The target was a DUF2190 family protein, or possibly one domain of it, with this sequence: MPERRITVAKNYVEDGKTIEIVATTSLKSGDLVQVGDMFAVAVTDIAAGSAGTGIAEGVFSIPKLTTEDIAVGKKVYLKDNVVQTDATGSLPYVGVVWAPAANGDETVPVKING

The starting binder was an antibody Fv: VH: QVQLVQSGAEVKKPGSSVKVSCKASGGTISNSFVSWVRQAPGQGLEWMGWILSIIDMTNYAQKFQGRVIITADESSNTAYMELNSLKSEDTAVYYCAKDPGLRARLRDDDDNDALDIWGQGTMVTVSS VL: DIVLTQTPLSLPVSLGDQASISCRSSQSDPLDDSGDDFHWYLQKPGQSPKLLIYKASNRFSGVPDRFSGSGSGTDFTLKISRVEAEDLGVYFCSQLDLGKPWTFGAGTKLELK

Here is the predicted structure of the unmutated complex.
């Protein structure tokens, strides 16, 4: 590789829309997977021990704690396979709510990693 | 409610290329896996590849790798399949088809993920 | 690669008959032990394929309840309890795994005796 990549090209690497994920257990397309301090949506099925593509941005309808009213712009955190606004217990941050969801709604639009 | 409408029939010479369009109405295709499937006269269905245009990701069947190019134009809500170096055995009806779309999941579900919407098909005839 | 073997390839029937179509996969998908990638399509003469059964046993919207699907692992079956004229055509099984090449069976032609 030319020296230019070390000295000149370091400001930009890629768009950051996707990330490689390595499946520790098998994953199905659409699985929301934690990658360190962020989340990604598996694009395809990925066998355990294999790598695949995850989407690291965008707004997705994600299961929510059904008893919450959640306003636009609220942060949400993962607990018990749903998202909620209460972060108590150092819960993983999933993203920011993109449209409101009412008590009784099963899902909420979330901008992941927002 | 979503419909896929394909471009009209084409007659091609061997060695040429064809590009078939697949325009969606009643919903966007950018978050869906749009597949191309062909059917030679009197034969079964043969998958050629898919595109997920929101991330510009394609997957091609090995038989067509190097000859097929699947693209999409999000602004016109249209997918395209180009098949190069045409041979007589490429004579077939070419279908586009889509699934309901990629969804983020935290748990397993019974939601449909099959190819549930199909275009009307485009006959491509390759003859000298 | 996965091969789907459909039997029979031709199934002559009288209206009102029961019909049964089998599809065997050359191997189980290790990610799909319940048939989640396994779907059935009907192609009527002059038409595009239409989804009938998804994930082995779920009827697609608008599909009459005389159609039923079953199976798991490598063996899957489509049954029609009382064949009607609108059921005639070619039935295809499929295994549509996004992590692998997608495969269709060769088809079973359901036709009048």
């Amino acid at each position: 590789m030319p020296e230019r990549r070390i000295t000149v090209a370091k400001n930009y690497v890629e768009d950051g829309k996707t990330i490689e994920i390595v499946a520790t257990t098998s994953l199905k397309s659409g699985d929301l997977v934690q990658v360190g301090d962020m989340f990604a949506v598996a694009v395809t099925d990925i066998a355990a021990g294999s790598a695949g593509t995850g989407i690291a941005e965008g707004v997705f309808s994600i299961p929510k704690l059904t008893t919450e009213d959640i306003a636009v712009g609220k942060k949400v955190y993962l607990k018990d396979n749903v998202v909620q606004t209460d972060a108590t217990g150092s819960l993983p941050y999933v993203g920011v709510v993109w449209a409101p969801a009412a008590n009784g709604d099963e899902t909420v639009p979330v901008k992941i990693n927002g | 409610q979503v419909q896929l409408v394909q471009s009209g029939a084409e007659v091609k010479k061997p060695g040429s290329s064809v590009k078939v369009s697949c325009k969606a109405s009643g919903g966007t295709i950018s978050n869906s896996f749009v597949s191309w499937v062909r059917q030679a006269p009197g034969q079964g269905l043969e998958w050629m590849g898919w595109i997920l245009s929101i991330i510009d990701m394609t997957n091609y069947a090995q038989k067509f790798q190097g000859r097929v190019i699947i693209t999409a134009d999000e602004s016109s809500n249209t997918a395209y399949m180009e098949l190069n170096s045409l041979k007589s055995e490429d004579t077939a009806v070419y279908y586009c088809a889509k699934d309901p779309g990629l969804r983020a999941r935290l748990r397993d579900d019974d939601d449909n993920d099959a190819l549930d919407i199909w275009g009307q098909g485009t006959m491509v005839t390759v003859s000298s | 690669d996965i091969v789907l073997t459909q039997t029979p390839l031709s199934l002559p029937v009288s209206l009102g008959d029961q019909a049964s179509i089998s599809c065997r996969s050359s191997q189980s998908d290790p990610l799909d032990d319940s048939g989640d990638d396994f779907h059935w399509y009907l192609q009527k003469p002059g038409q595009s394929p239409k989804l009938l059964i998804y994930k082995a046993s779920n009827r697609f919207s608008g599909v009459p309840d005389r159609f039923s699907g079953s199976g798991s692992g490598t063996d899957f079956t489509l049954k029609i309890s009382r064949v009607e004229a609108e059921d005639l055509g070619v039935y295809f099984c499929s295994q549509l795994d996004l992590g692998k090449p997608w495969t269709f069976g060769a088809g079973t032609k359901l036709e009048l005796k």

The target site combined hydrophobic strand residues, including Leu32, Ile55, Phe60, Ile62, Leu78 and Val82, with loops bearing Lys28, Val43, Thr44 and Asp45. Numbering is sequential along each chain, and binder residues are marked VH or VL. All structures and binding outcomes came from computational prediction rather than measurement.

With VH Leu52Val, VH Ile54Met and VL Asp32Arg introduced, the predicted verdict for binding was improvement. VL Asp32 in CDR-L1 had lacked a stable partner, whereas arginine lay against target Asp45 and formed a salt bridge. In CDR-H2, VH Met54 newly reached target Ile55, while VH Val52 gave up a faint touch on target Val43. Better charge matching and added hydrophobic contact may both have helped. All three changes were carried forward.

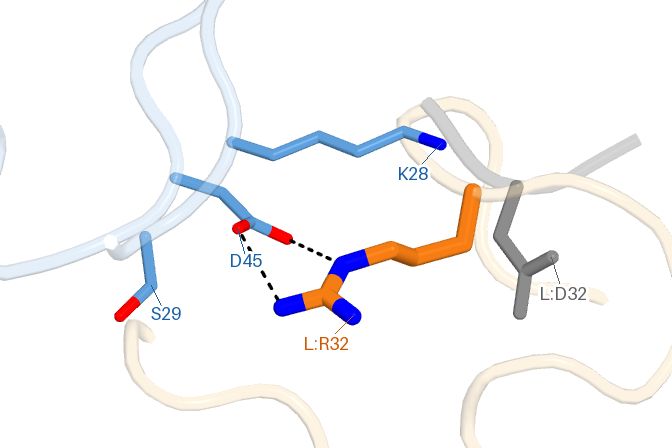
VL Asp32Arg is shown with target Lys28, Ser29 and Asp45, with the old side chain gray, the new one orange and target residues blue. Dashes in these pictures mark polar contacts in a single prediction; the description keeps to bonds found in a majority of the models.

Predicted binding after VL Arg32Leu and VL Asp36Ser was reduced. These CDR-L1 positions had formed salt bridges with target Asp45 and Lys28, respectively, and neither replacement held a contact. Losing both charge pairs together probably loosened the loop's hold, and the variant was dropped.

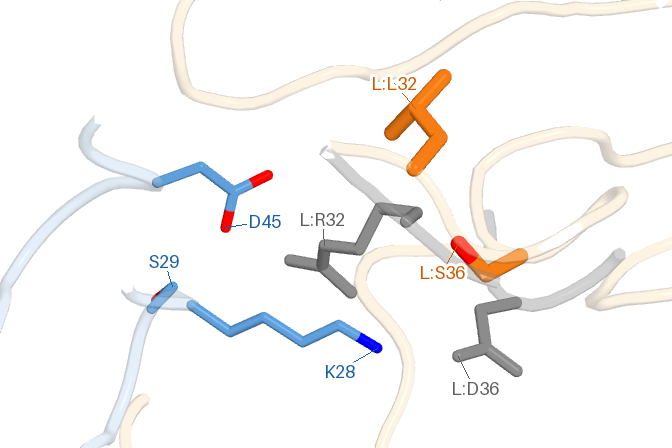
VL Arg32Leu and VL Asp36Ser are shown with target Lys28, Ser29 and Asp45.

VH Asn112His in CDR-H3 and VL Gly99Asn in CDR-L3 together favored binding in the model. VH position 112 had no lasting contact before or after, and VL position 99 only grazed target Thr44 in either form. The contacts did not explain the gain, but both changes were kept.

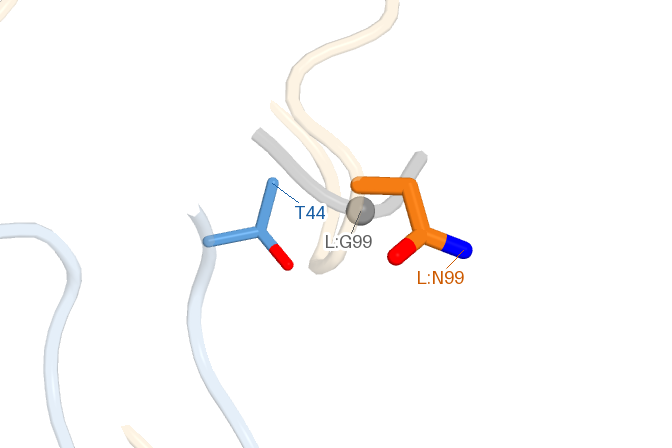
VL Gly99Asn is shown beside target Thr44.

The variant with VH Phe33Gln and VH Asp56Tyr was a large predicted regression from the best design so far. VH Phe33 in CDR-H1 had rested on target Val43, while VH Asp56 had no regular partner. The variant could not be placed reliably on the target, so its contacts could not be read and neither change could be singled out.

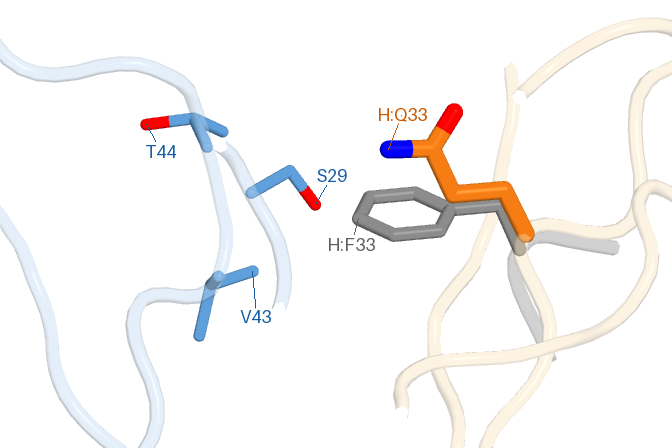
VH Phe33Gln is shown with target Ser29, Val43 and Thr44.

VH Ala104Val with VL Lys100Val, compared with the best design so far, was predicted to reduce affinity sharply. VH Val104 in CDR-H3 met target Leu32, Phe60 and Ile62, as alanine had. However, VH Arg105 lost its hydrogen bonds to the backbone of target Ser29 and Leu32 and approached the like-charged Lys28, while VH Leu106 lost target Ile62. VL position 100 had no firm contact either way, so the likelier cause was the branched valine displacing CDR-H3.

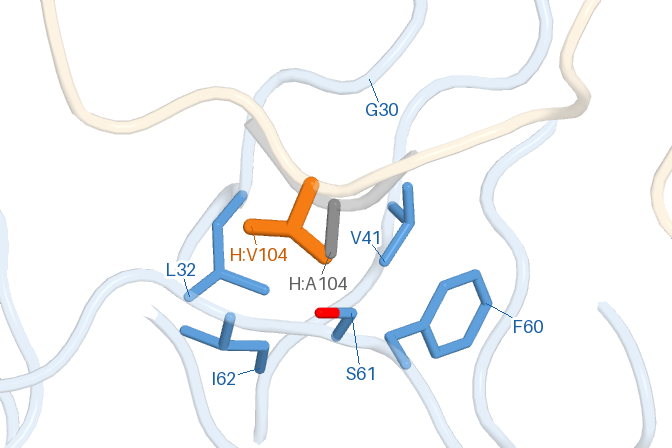
VH Ala104Val is shown among target residues including Leu32, Phe60 and Ile62.

When VL Pro101Arg was introduced, computed binding improved. Neither residue at this CDR-L3 position engaged the target, but the neighboring VL Lys100 now settled against target Ser29 and Thr44. Removing proline's backbone constraint may have let the loop adjust. This variant became the best design so far.

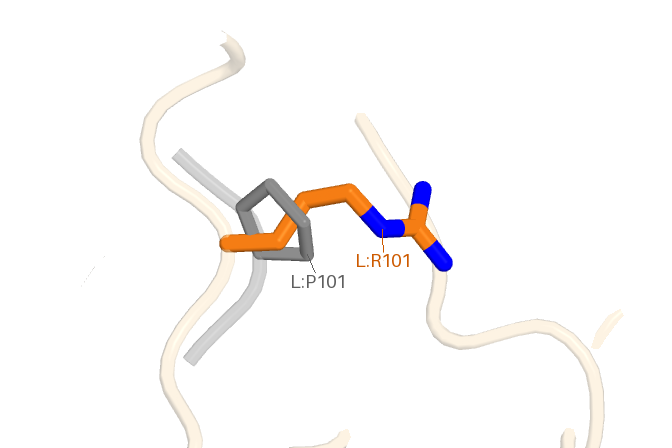
VL Pro101Arg is shown with no target residue near enough to draw.

Binding after VL Asp29His was predicted to be about unchanged. The CDR-L1 aspartate had sat near the like charge of target Asp45, whereas histidine leaned on that residue and hydrogen-bonded to it. VL Arg32 meanwhile lost contact with target Lys28, possibly offsetting the benefit. The change was not kept.

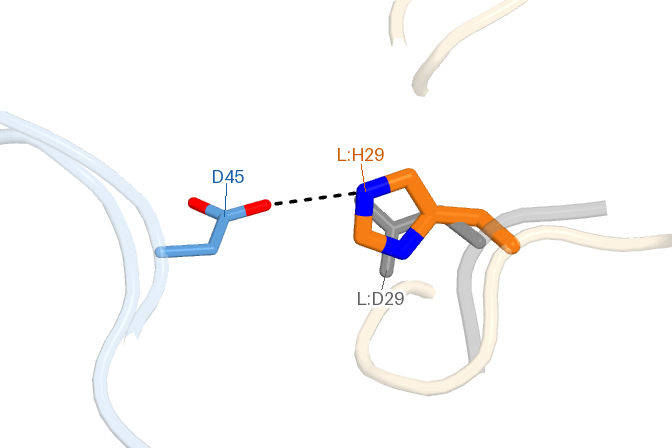
VL Asp29His is shown beside target Asp45.

VH Arg103Asn, VH Leu106Tyr and VH Arg107Leu, all within CDR-H3, strongly disfavored modelled binding. VH Leu106 had nestled among target Leu32, Ile62, Pro63, Leu78, Asn81 and Val82, but tyrosine reached only Pro63, and VH Ala104 came away from target Leu32 and Ile62. Both arginines had made only glancing contacts, and their replacements made little or none. Tyrosine was plausibly too large for this mostly hydrophobic pocket, although its effect was not isolated.

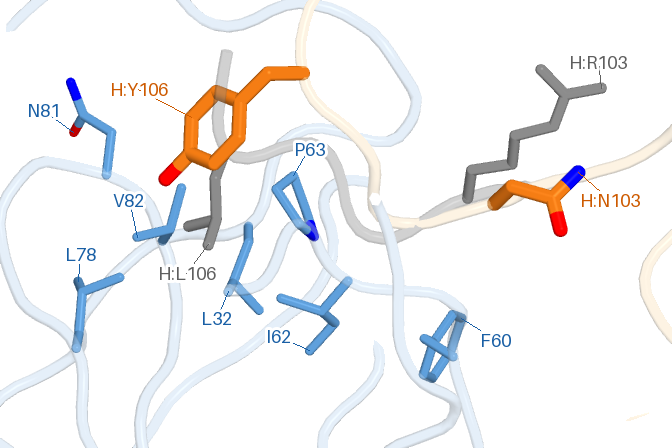
VH Leu106Tyr and VH Arg103Asn are shown with target residues including Leu32, Phe60, Ile62 and Pro63.

Combining VH Ile55Leu, VH Leu102Phe and VL Leu31Phe gave a large computed setback. Both phenylalanines kept their predecessors' contacts, with VH Phe102 adding target Ile55 and VL Phe31 adding target Ser26. In CDR-H2, VH Leu55 traded target Thr18 for Val43, VH Met54 lost target Ile55, and VH Met57 lost target Thr53. Disturbed CDR-H2 packing may have outweighed the additions, though any of the changes could have contributed.

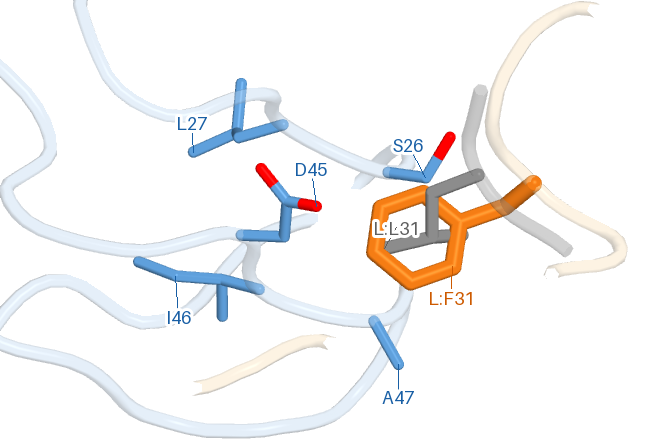
VL Leu31Phe is shown with target Ser26, Leu27, Asp45, Ile46 and Ala47.

VL Arg32Asn, compared with the best design so far, was predicted to preserve affinity. Asparagine gave up the arginine's salt bridge to target Asp45 and its contact with target Lys28, but VL Asp36 regained a salt bridge to that lysine. This suggested that one CDR-L1 charge pair could stand in for the other, consistent with the earlier decline when both were removed. Arginine was retained.

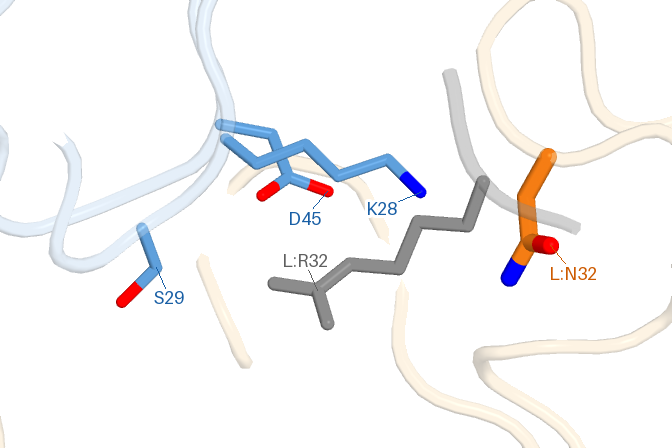
VL Arg32Asn is shown with target Lys28, Ser29 and Asp45.

With VH Phe33Leu, VH Leu102Phe and VH Asp108Arg introduced, the predicted verdict was essentially no change. VH Leu33 no longer reached target Val43, and VH Arg108 lacked the aspartate's salt bridge to target Lys28. In exchange, VH Phe102 extended from target Val43 onto Val41 and Ile55, and VH Arg107 paired with target Glu106. Gains and losses apparently balanced, so phenylalanine at VH position 102 seemed tolerable in this setting. The variant was not adopted.

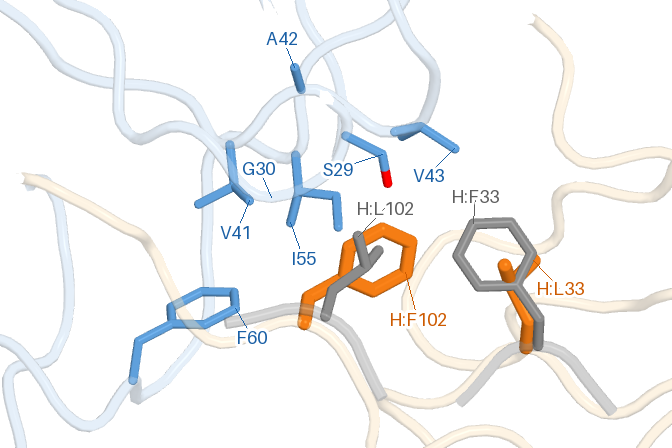
VH Leu102Phe and VH Phe33Leu are shown with target residues including Val41, Val43 and Ile55.

Expected binding after VH Phe33Tyr, VH Ile55Met and VL Asn99Arg was greatly reduced. VH Tyr33 stayed on target Val43 and added a hydrogen bond to its backbone. VH Met55 kept target Ile55 but exchanged Thr18 for Lys17, and VL position 99 still only brushed target Thr44. The contacts gave no clear cause for so large a drop, although both variants that replaced VH Ile55 lost its contact with target Thr18 and fared badly.

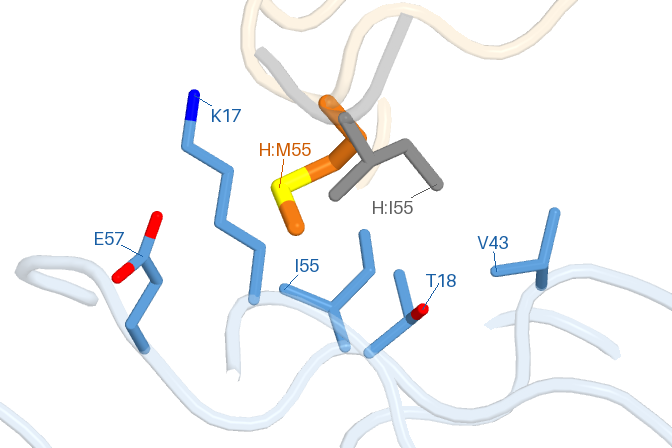
VH Ile55Met is shown with target Lys17, Thr18, Val43, Ile55 and Glu57.

VL Asp29Asn in CDR-L1 and VL Leu98Ser in CDR-L3 favored predicted binding. VL Asn29 replaced a like-charge encounter with a hydrogen bond to target Asp45, while VL Ser98 preserved leucine's backbone hydrogen bond and packing with the same residue. VL Arg32 also closed onto target Asp45, and VH Arg107 bonded to the backbone of target Asn81. Relief of repulsion may have helped, but histidine had offered that without a gain, so the serine may also have mattered. Both changes were carried forward.

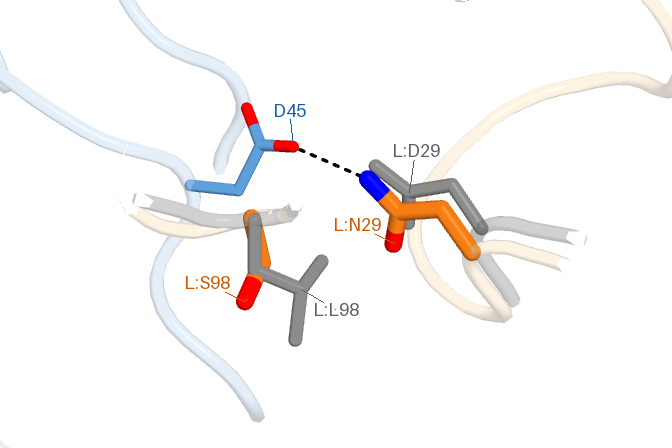
VL Leu98Ser and VL Asp29Asn are shown around target Asp45.

VH Leu106Ser marked a steep predicted regression from the best design so far. Serine held none of leucine's contacts in the pocket around target Leu32, Ile62 and Leu78. VH Arg105 also stopped resting on target Gly30, and VH Asp108 lost its salt bridge to target Lys28. As a lone change, this tied the loss to that position, where a small polar side chain presumably could not replace the buried leucine.

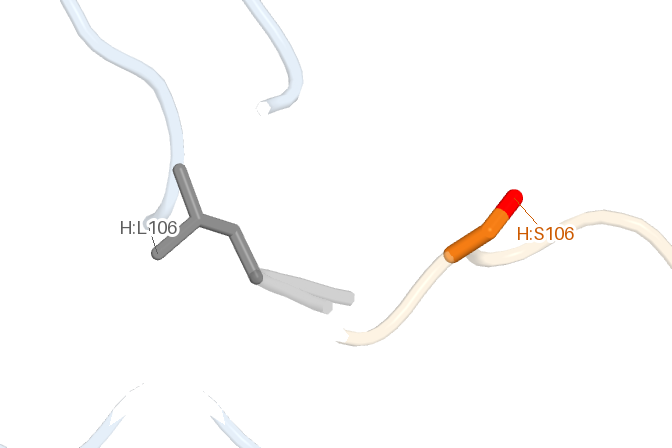
VH Leu106Ser is shown with the old binder laid onto the new pose and no target residue near enough to draw.

VH Ala104Gly with VH Arg105Leu was predicted to lower affinity relative to the best design so far. Glycine gained a backbone hydrogen bond to target Gly30 but lost alanine's contacts with target Leu32, Phe60 and Ile62. Leucine kept the backbone pairing with target Gly30 and Leu32, yet could not reproduce arginine's salt bridge to target Asp31 or hydrogen bond to Ser29. Either side-chain loss could have explained the decline.

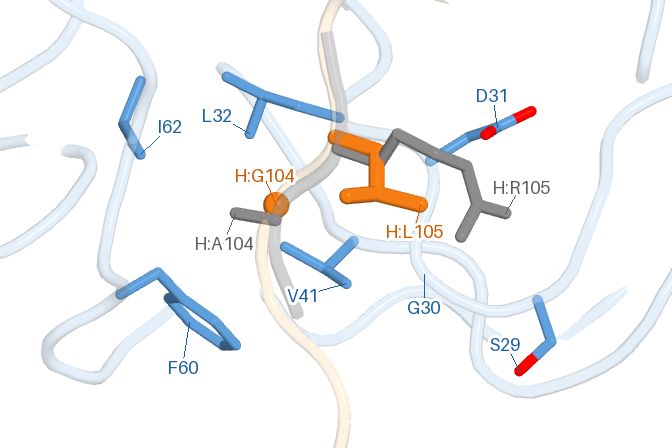
VH Arg105Leu and VH Ala104Gly are shown with target residues including Gly30, Asp31, Leu32 and Phe60.

When VH Arg105Lys, VL Asn99Asp and VL Lys100Leu were introduced, modelled binding was impaired. VH Lys105 kept arginine's hydrogen bonds but, despite its charge, missed the salt bridge to target Asp31. VH Arg107 also lost its bond to target Asn81. The VL replacements touched the same residues as before, which pointed toward CDR-H3, although a more negative CDR-L3 near target Asp45 may have contributed.

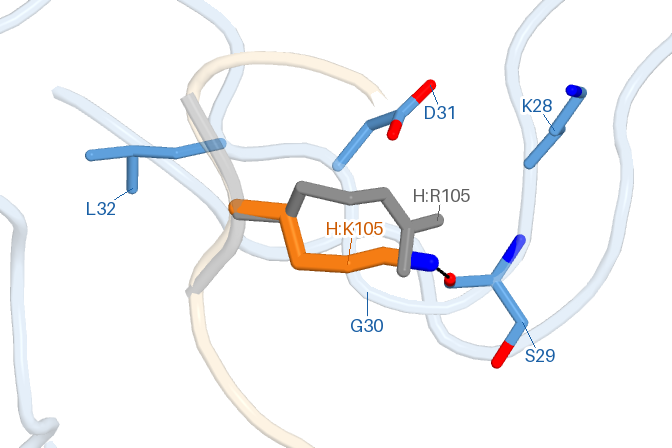
VH Arg105Lys is shown with target Lys28, Ser29, Gly30, Asp31 and Leu32.

Computed binding after VH Arg105Asn and VH Leu106Thr was reduced. VH Asn105 kept a backbone bond to target Gly30 and touched Leu32, but lost the salt bridge to target Asp31 and the other hydrogen bonds. VH Thr106 left the pocket and merely skimmed target Ser61. Both side chains were probably too short for their roles, though the contacts did not explain why the penalty was milder than for VH Leu106Ser alone.

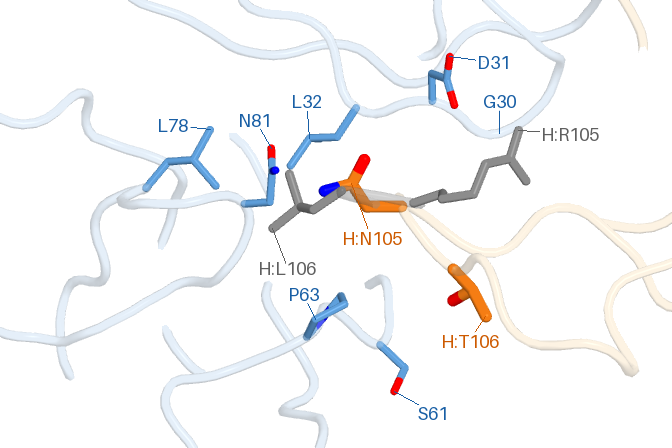
VH Arg105Asn and VH Leu106Thr are shown with target residues including Gly30, Asp31, Leu32 and Ser61.

The best design overall carried VH Leu52Val, Ile54Met and Asn112His, together with VL Asp29Asn, Asp32Arg, Leu98Ser, Gly99Asn and Pro101Arg. It was predicted to bind far better than the start, with a confidently modelled interface.

Its sequence was: VH: QVQLVQSGAEVKKPGSSVKVSCKASGGTISNSFVSWVRQAPGQGLEWMGWIVSMIDMTNYAQKFQGRVIITADESSNTAYMELNSLKSEDTAVYYCAKDPGLRARLRDDDDHDALDIWGQGTMVTVSS VL: DIVLTQTPLSLPVSLGDQASISCRSSQSNPLRDSGDDFHWYLQKPGQSPKLLIYKASNRFSGVPDRFSGSGSGTDFTLKISRVEAEDLGVYFCSQLDSNKRWTFGAGTKLELK

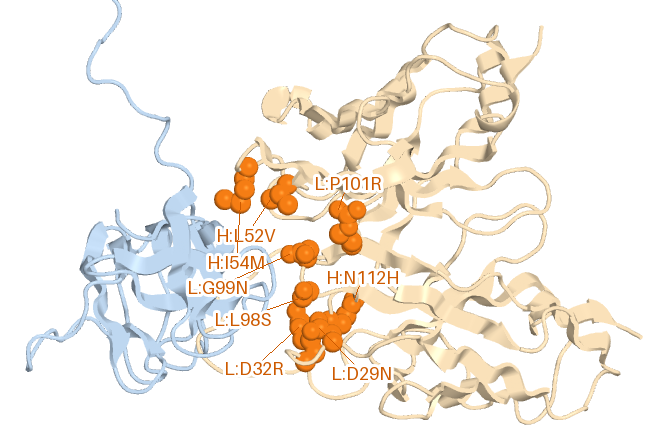
The whole final complex is shown with the target pale blue, the binder pale orange and side chains that differ from the start as orange spheres.

Against this target, the predictions favored a binder anchored by CDR-H3. VH position 106 was best served by leucine in the hydrophobic pocket, and VH position 105 by arginine, pairing with the target backbone and reaching target Asp31. At VH position 104, a small alanine fitted against target Leu32, Phe60 and Ile62. Nearby, hydrophobic VH Phe33, Met54, Ile55, Met57 and Leu102 covered the surface around target Val43 and Ile55. Around target Asp45 and Lys28, the favored arrangement had a neutral hydrogen-bonding residue at VL position 29, a backbone bond from VL position 98 and at least one CDR-L1 salt bridge. Arginine was preferred to proline at VL position 101, apparently through an indirect effect.

The predictions argued most directly against a small polar residue at VH position 106. Less certainly, because the changes came in groups, they also disfavored a bulky aromatic there, resizing VH Ala104, replacing VH Arg105 or VH Ile55, and removing VL Arg32 and VL Asp36 together.